# Reshaping a minibinder against UPF0311 protein AWL63_04665

The starting design is a helical minibinder of 86 residues, set against strands and loops of the bacterial UPF0311 protein AWL63_04665.

Target: MTDSSVPTLDFVFSIRVAVSAPVETGLVDGHRRRCIPITGGSVDGPRLHGVVMPLGADWQTIDSDGVTELDARYAIMAHDGTIIEVRNRGVRVAAPEVSDRLARGEPVDPALYYFRTAPRFTVAAGPHDWLRRTLFVGAGLRRPDHVLISIYAVG

Starting design: NEVLSEEEIEENLQAFLALMRKAYKKFLKREGLEIDEENLEKFLAMMRQIFRMAQEANGETKEVYENLKKNPEKADRVIRYFLRNA

A model of the two together, with the target as the first chain:
Amino acid sequence: MTDSSVPTLDFVFSIRVAVSAPVETGLVDGHRRRCIPITGGSVDGPRLHGVVMPLGADWQTIDSDGVTELDARYAIMAHDGTIIEVRNRGVRVAAPEVSDRLARGEPVDPALYYFRTAPRFTVAAGPHDWLRRTLFVGAGLRRPDHVLISIYAVG
Amino acid sequence: NEVLSEEEIEENLQAFLALMRKAYKKFLKREGLEIDEENLEKFLAMMRQIFRMAQEANGETKEVYENLKKNPEKADRVIRYFLRNA
């Protein structure tokens, strides 16, 4: 056993999440809420290949101070046909005017925002079981019609 | 990666949809549920979309629909996921 407590980050796969126009759900306790439907996508990387099922959404809370909370719920169908359910929560933080541009779907230089997530996966026993036994960090890039999330396993 | 004609792709799609239609109906009967034609159409639309995405993907993801054909329990899980989430 090791006493090492410095975790590592190892890239395992990317998820390209296709999205359609946001549906504004209004102010909830003074915070702007919206739903972004997920319309498909792909998964590629050294540990996983598959498609993003066109069922699901990212539920967002957008604050006036430039913080956007993200809560995406969807599924991946792996190349072997296995359903992997995803709950991917995180934050996207930028200066308020940059956050407004992101919310409007405008292209934004990734250097102008912080976009990190902590996804969790639910899957049946089998070749993908390692997803249930590991914690992960996601690094996001936001485009007008999709989000690219690079997934790292915490070692 | 194979280059398939449009006719071959359409034939494969129709065979896949026929398989998934049969699996859907069999699943509902085992669960004691009545078949709602509107829901069946929505399920098949989703399966068509999955087929198209897999067809456009790299070689490993092209096997998604083949694996659903070979593994009835995986088809059942897709159907259950659809019924819970659609």

All structures here are predicted, and each verdict on binding is computed from their interfaces, not measured.

Residues belong to the binder unless marked as the target's. On helix 2, M46, I50 and M53 cover a patch including target V51, M53 and P54. On helix 3, V64 and L68 meet target M77. On helix 4, Y81 lies against target M53, L55 and A75, while K74 and R84 form salt bridges with target D80 and E85, respectively.

## V64→W

Problem: What does V64→W, on helix 3, do to the starting design?

Solution: Predicted affinity is lower. Tryptophan keeps valine's contacts with target M77 and H79 and adds target D80 and G81, but K74 loses its salt bridge and N67 its packing against target D80. The large ring may crowd its neighbors.

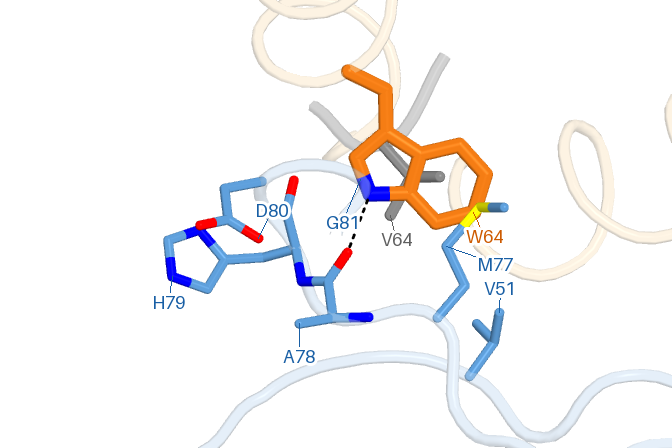
V64→W, with the old side chain gray, the new one orange, and target residues including M77, H79 and D80 blue. In every panel, a dashed line is a polar contact in that particular model; the text goes by what most predictions agree on, which may be fewer bonds.

## N71→S

Problem: Does the loop mutation N71→S matter?

Solution: Predicted affinity is about the same. Neither residue makes a lasting target contact, which probably explains the tolerance, although T61 gains a hydrogen bond to the backbone of target G50.

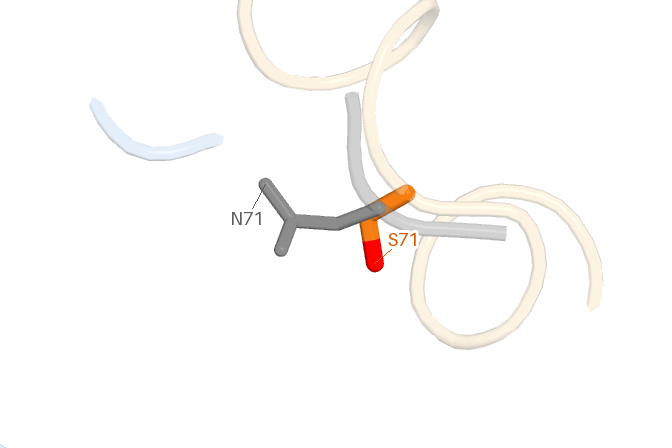
N71→S, with no target residue near enough to draw.

## T61→I + N67→Y + R77→K

Problem: How does T61→I + N67→Y + R77→K, spanning helices 3 and 4, fare?

Solution: Predicted affinity is much lower, and the mutant cannot be placed reliably. In the starting design, T61 touches target H49 and G50, N67 hydrogen-bonds to the backbone of target H79, and R77 only grazes the surface. The blame cannot be assigned to one mutation.

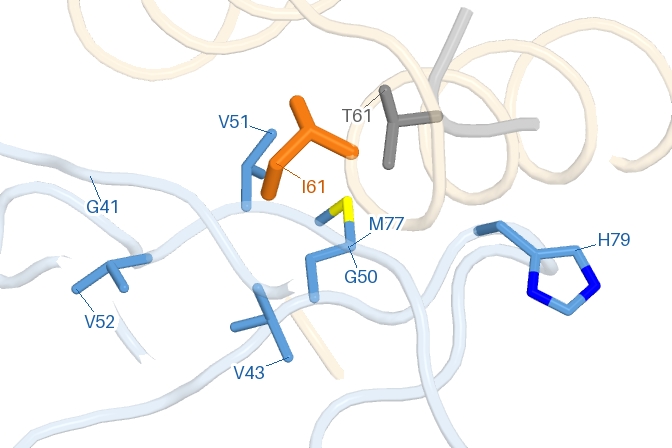
T61→I, overlaid on the earlier pose, near target G50, V51 and H79.

## M53→A

Problem: What follows from M53→A on the binder's helix 2?

Solution: The mutant has lower predicted affinity. Methionine covers target G40 and V51, whereas alanine reaches only the valine. Glycine leaves a strand's backbone exposed, so a long side chain probably supplies cover that new contacts elsewhere cannot replace.

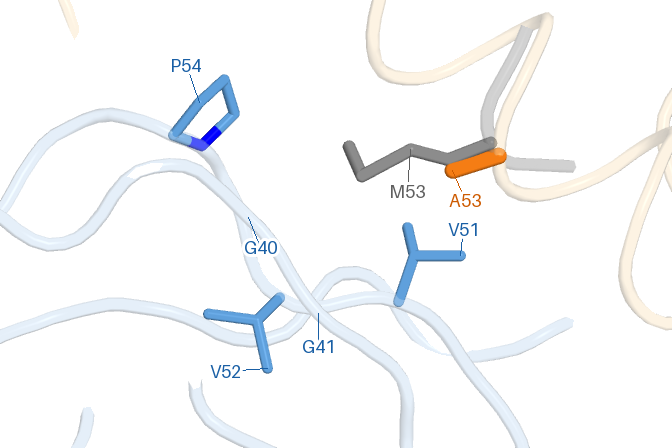
Binder M53→A beside target G40 and V51.

## N58→Q + L68→V + F82→L

Problem: N58→Q + L68→V + F82→L alters helices 2, 3 and 4. What happens?

Solution: Predicted affinity is far lower, with no dependable binding arrangement. In the starting design, L68 rests on target M77, while N58 and F82 skim target H49 and L55. Shortening L68 might remove hydrophobic support, but its effect is not isolated.

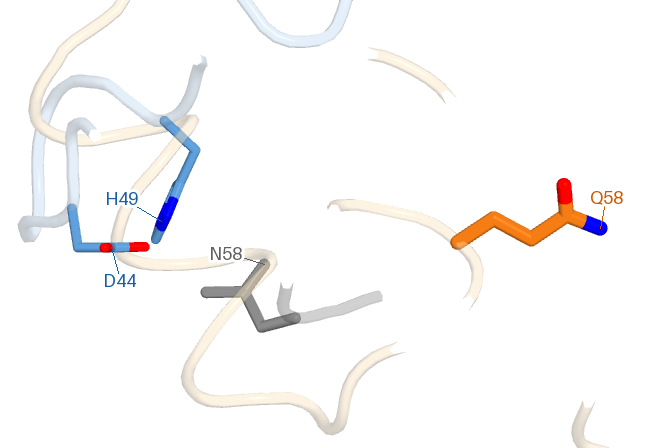
N58→Q, overlaid on the earlier pose, near target D44 and H49.

## K74→Y

Problem: What is the effect of K74→Y on helix 4?

Solution: Much lower predicted affinity results. Tyrosine retains the hydrogen bond to the backbone of target D80 and the contact with target G81, but cannot form lysine's salt bridge. The missing charge is a likely cause, though binder M53 and N67 also lose contacts.

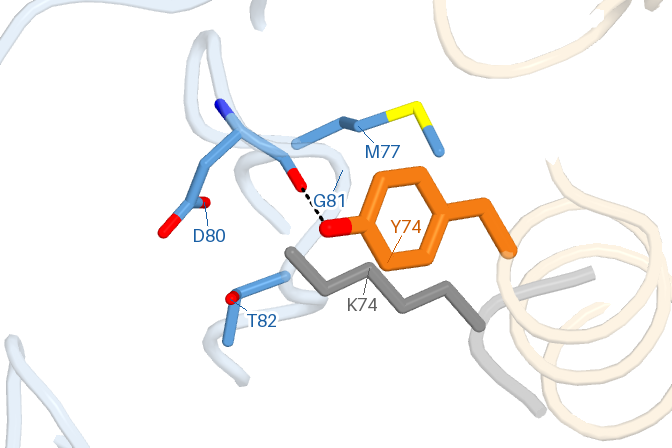
K74→Y beside target D80 and G81.

## E63→D + V64→I + A86→L

Problem: How does E63→D + V64→I + A86→L, on helix 3 and the chain's end, compare?

Solution: Predicted affinity is essentially unchanged, so the starting design remains the current lead. Isoleucine keeps valine's partners and adds target V51, while positions 63 and 86 make little contact before or after. T61 gains a hydrogen bond to the target backbone and Q49 loses one, perhaps balancing out.

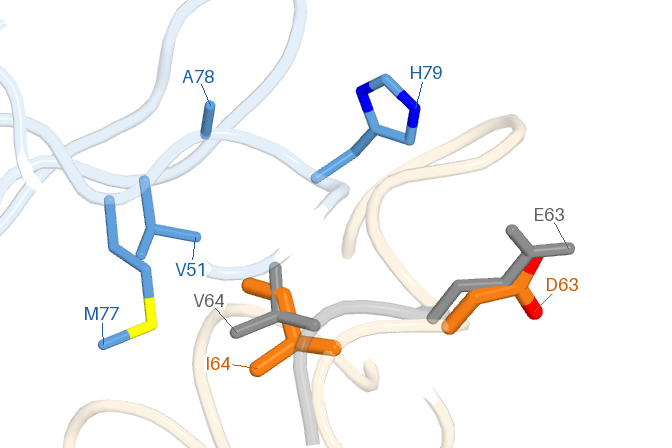
V64→I and E63→D near target V51, M77 and H79.

## A57→E + N58→H + V78→A

Problem: What comes of A57→E + N58→H + V78→A, on helices 2 and 4?

Solution: Predicted affinity is higher, and this mutant becomes the current lead, carrying all three mutations forward. E57 reaches target S42, where alanine has no stable partner. Asparagine only brushes target H49, but H58 lies against it and hydrogen-bonds to the backbone of target V43 and G50. A78 keeps target I83 and gives up target M77. Histidine's pairing with exposed backbone plausibly helps, but no mutation is tested alone.

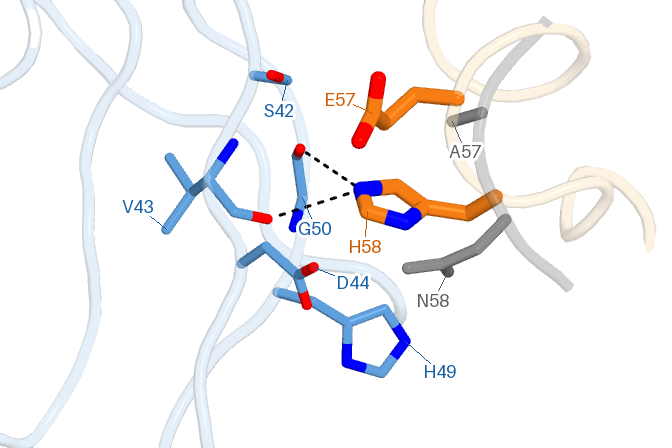
N58→H and A57→E near target S42, V43, H49 and G50.

## I50→V + A54→D + R77→M

Problem: How does the current lead respond to I50→V + A54→D + R77→M, on helices 2 and 4?

Solution: Its predicted affinity is lower. V50 loses target P54, and binder M77 gains target T82 but forfeits the salt bridge that R77 makes with target E85 in the current lead. D54 adds a hydrogen bond to target H79, while H58 and E60 lose theirs to target G50 and H49. Together, the losses seem to outweigh the gains.

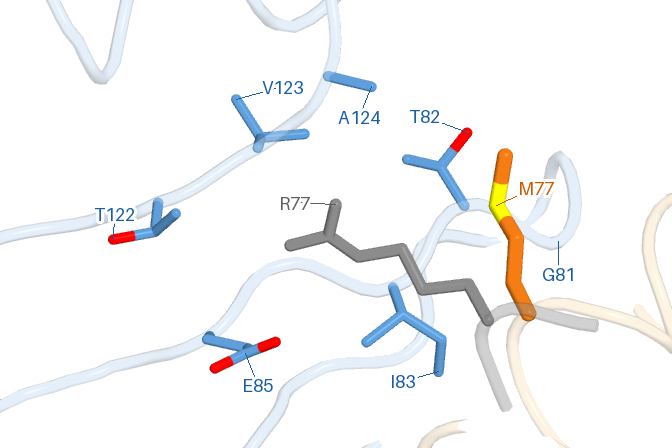
Binder R77→M near target T82, I83 and E85.

## N67→T

Problem: Where does N67→T, on helix 3, leave the design?

Solution: Predicted affinity ends up far lower. Both residues touch target D80, and the only contact lost is between Y81 and target Y74. The contacts do not explain so large a drop.

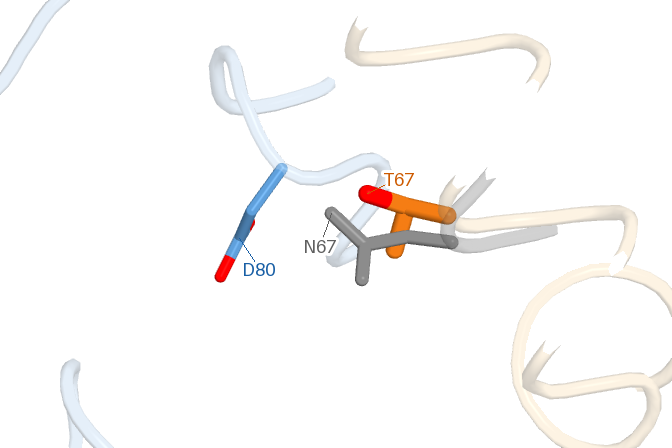
N67→T beside target D80.

## I50→Q + R77→K + A86→M

Problem: I50→Q + R77→K + A86→M changes helix 2, helix 4 and the chain's end. With what result?

Solution: Predicted affinity is much lower, and the binder's placement becomes uncertain. In the current lead, I50 covers target M53 and P54, R77 pairs with target E85, and A86 is peripheral. Polar glutamine may suit that hydrophobic patch poorly, though the other mutations could contribute.

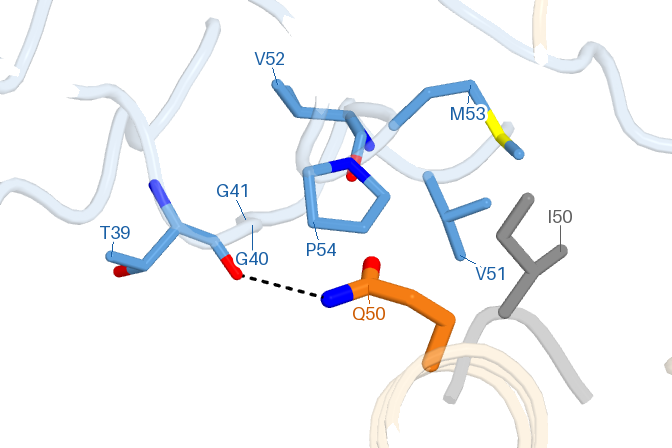
I50→Q near target V51, M53 and P54.

## V64→Y

Problem: What does V64→Y do on helix 3?

Solution: It gives far lower predicted affinity. Valine touches target H79 in the current lead, and tyrosine adds target M77 and A78. As with tryptophan, an aromatic ring seems to fit badly despite touching more residues.

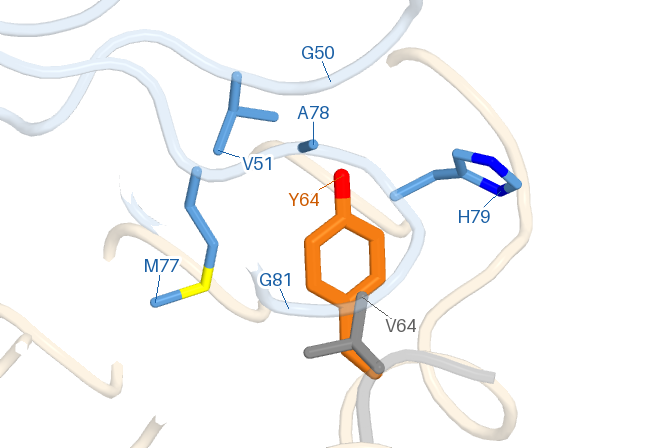
V64→Y near target M77, A78 and H79.

## V64→L

Problem: How does V64→L fare at the same site?

Solution: Predicted affinity is higher, and L64 joins the current lead. Contact shifts from target H79 to target M77, a natural hydrophobic partner for leucine. With isoleucine tolerated in combination and both aromatics disfavored, the site appears to prefer a medium-sized aliphatic side chain.

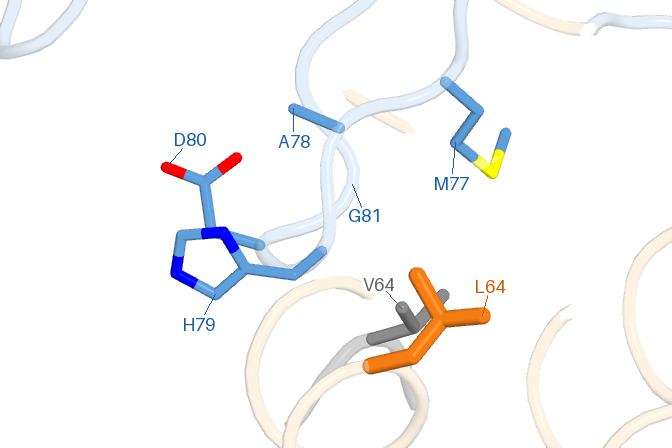
V64→L near target M77 and H79.

## K74→D

Problem: What happens with K74→D on helix 4?

Solution: Predicted affinity comes out lower. Lysine's salt bridge and hydrogen bond to target D80 disappear, leaving only glancing contact. Aspartate is short and shares its neighbor's negative charge, which again suggests a preference for a long, positive side chain.

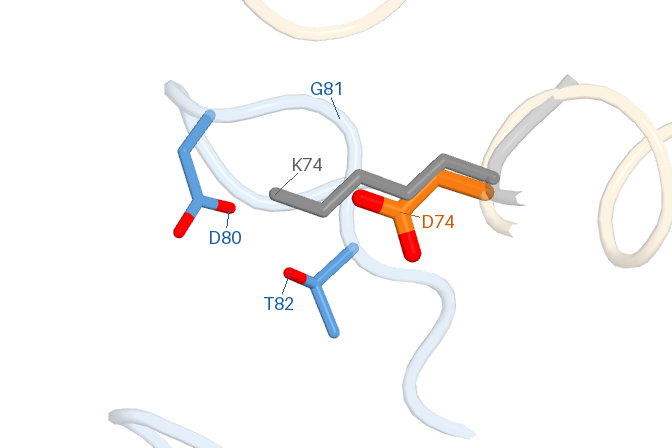
K74→D near target D80, G81 and T82.

## M53→N + E60→A + Y81→D

Problem: What does M53→N + E60→A + Y81→D do, across helix 2, the following loop and helix 4?

Solution: Predicted affinity is far lower, and no trustworthy placement emerges. In the current lead, binder M53 covers target G40, G41 and V51, and E60 hydrogen-bonds to target H49. Y81 lies against target M53, L55, A75 and E85, with a hydrogen bond to that alanine's backbone. Swapping two large side chains for small polar ones probably strips away hydrophobic packing, though each mutation's share is unknown.

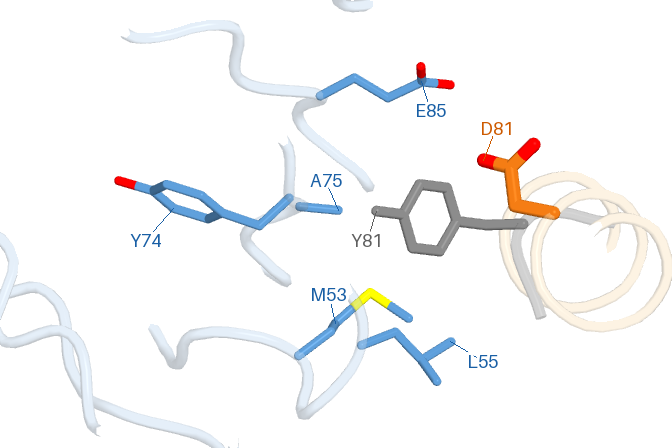
Y81→D, overlaid on the earlier pose, near target M53, L55, A75 and E85.

## A86→F

Problem: Does A86→F, at the chain's end, make a difference?

Solution: Yes, predicted affinity is lower. Alanine grazes target L55, whereas phenylalanine finds no consistent partner and N85 touches that leucine instead. These small shifts offer no clear explanation.

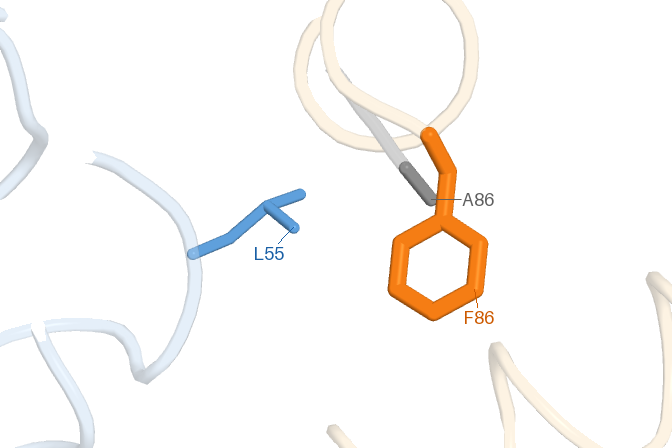
A86→F near target L55.

## I50→M

Problem: How does I50→M, on helix 2, compare with the current lead?

Solution: This mutant's predicted affinity is lower. Methionine keeps target M53 and P54 and adds target V51 and M77, but binder M53 loses target G40, and K74 loses its salt bridge to target D80. The longer side chain may nudge the binder away from those partners.

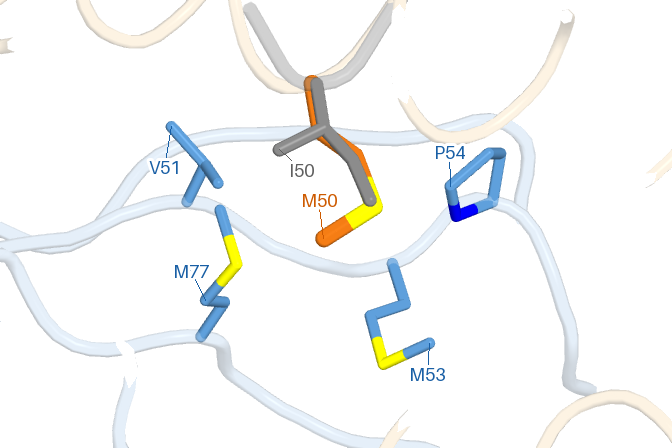
I50→M near target V51, M53, P54 and M77.

## The final design

The best design carries A57→E + N58→H + V64→L + V78→A. Its predicted affinity is far higher than the starting design's, and its interface is modelled with confidence.

Final design: NEVLSEEEIEENLQAFLALMRKAYKKFLKREGLEIDEENLEKFLAMMRQIFRMAQEEHGETKELYENLKKNPEKADRAIRYFLRNA

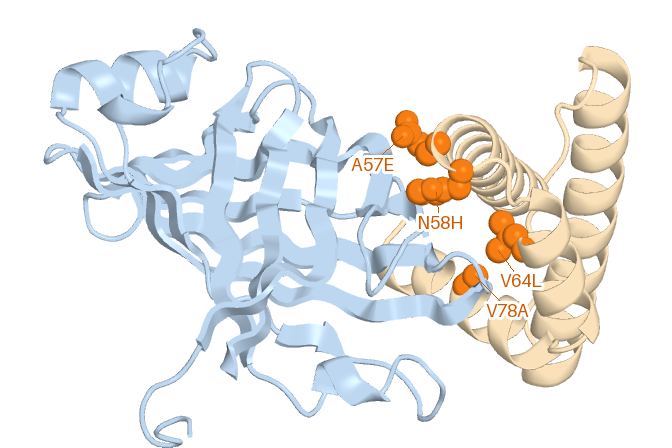
The final complex, with the target pale blue, the binder pale orange, and the side chains that differ from the start as orange spheres.

## What this target wants from a binder

The predictions favor a hydrophobic center: M46 and I50 against target M53 and P54, a long nonpolar side chain at binder position 53 over target G40, G41 and V51, and leucine at 64 against target M77. The ring of Y81 covers target M53, L55 and A75, though its role is never tested alone.

Around that center, they favor specific polar partners: lysine at 74 and asparagine at 67 beside target D80, and histidine at 58 bonding to the backbone of target V43 and G50, in company with E57 and A78. The final model also retains Q49's hydrogen bond to the backbone of target T39 and R84's salt bridge with target E85.

They disfavor aromatic rings at 64, phenylalanine at 86, shortening binder M53, replacing I50, and removing the positive charge at 74. At both 50 and 64, a side chain can touch more of the target and still give lower predicted affinity, so fit appears to matter more than reach.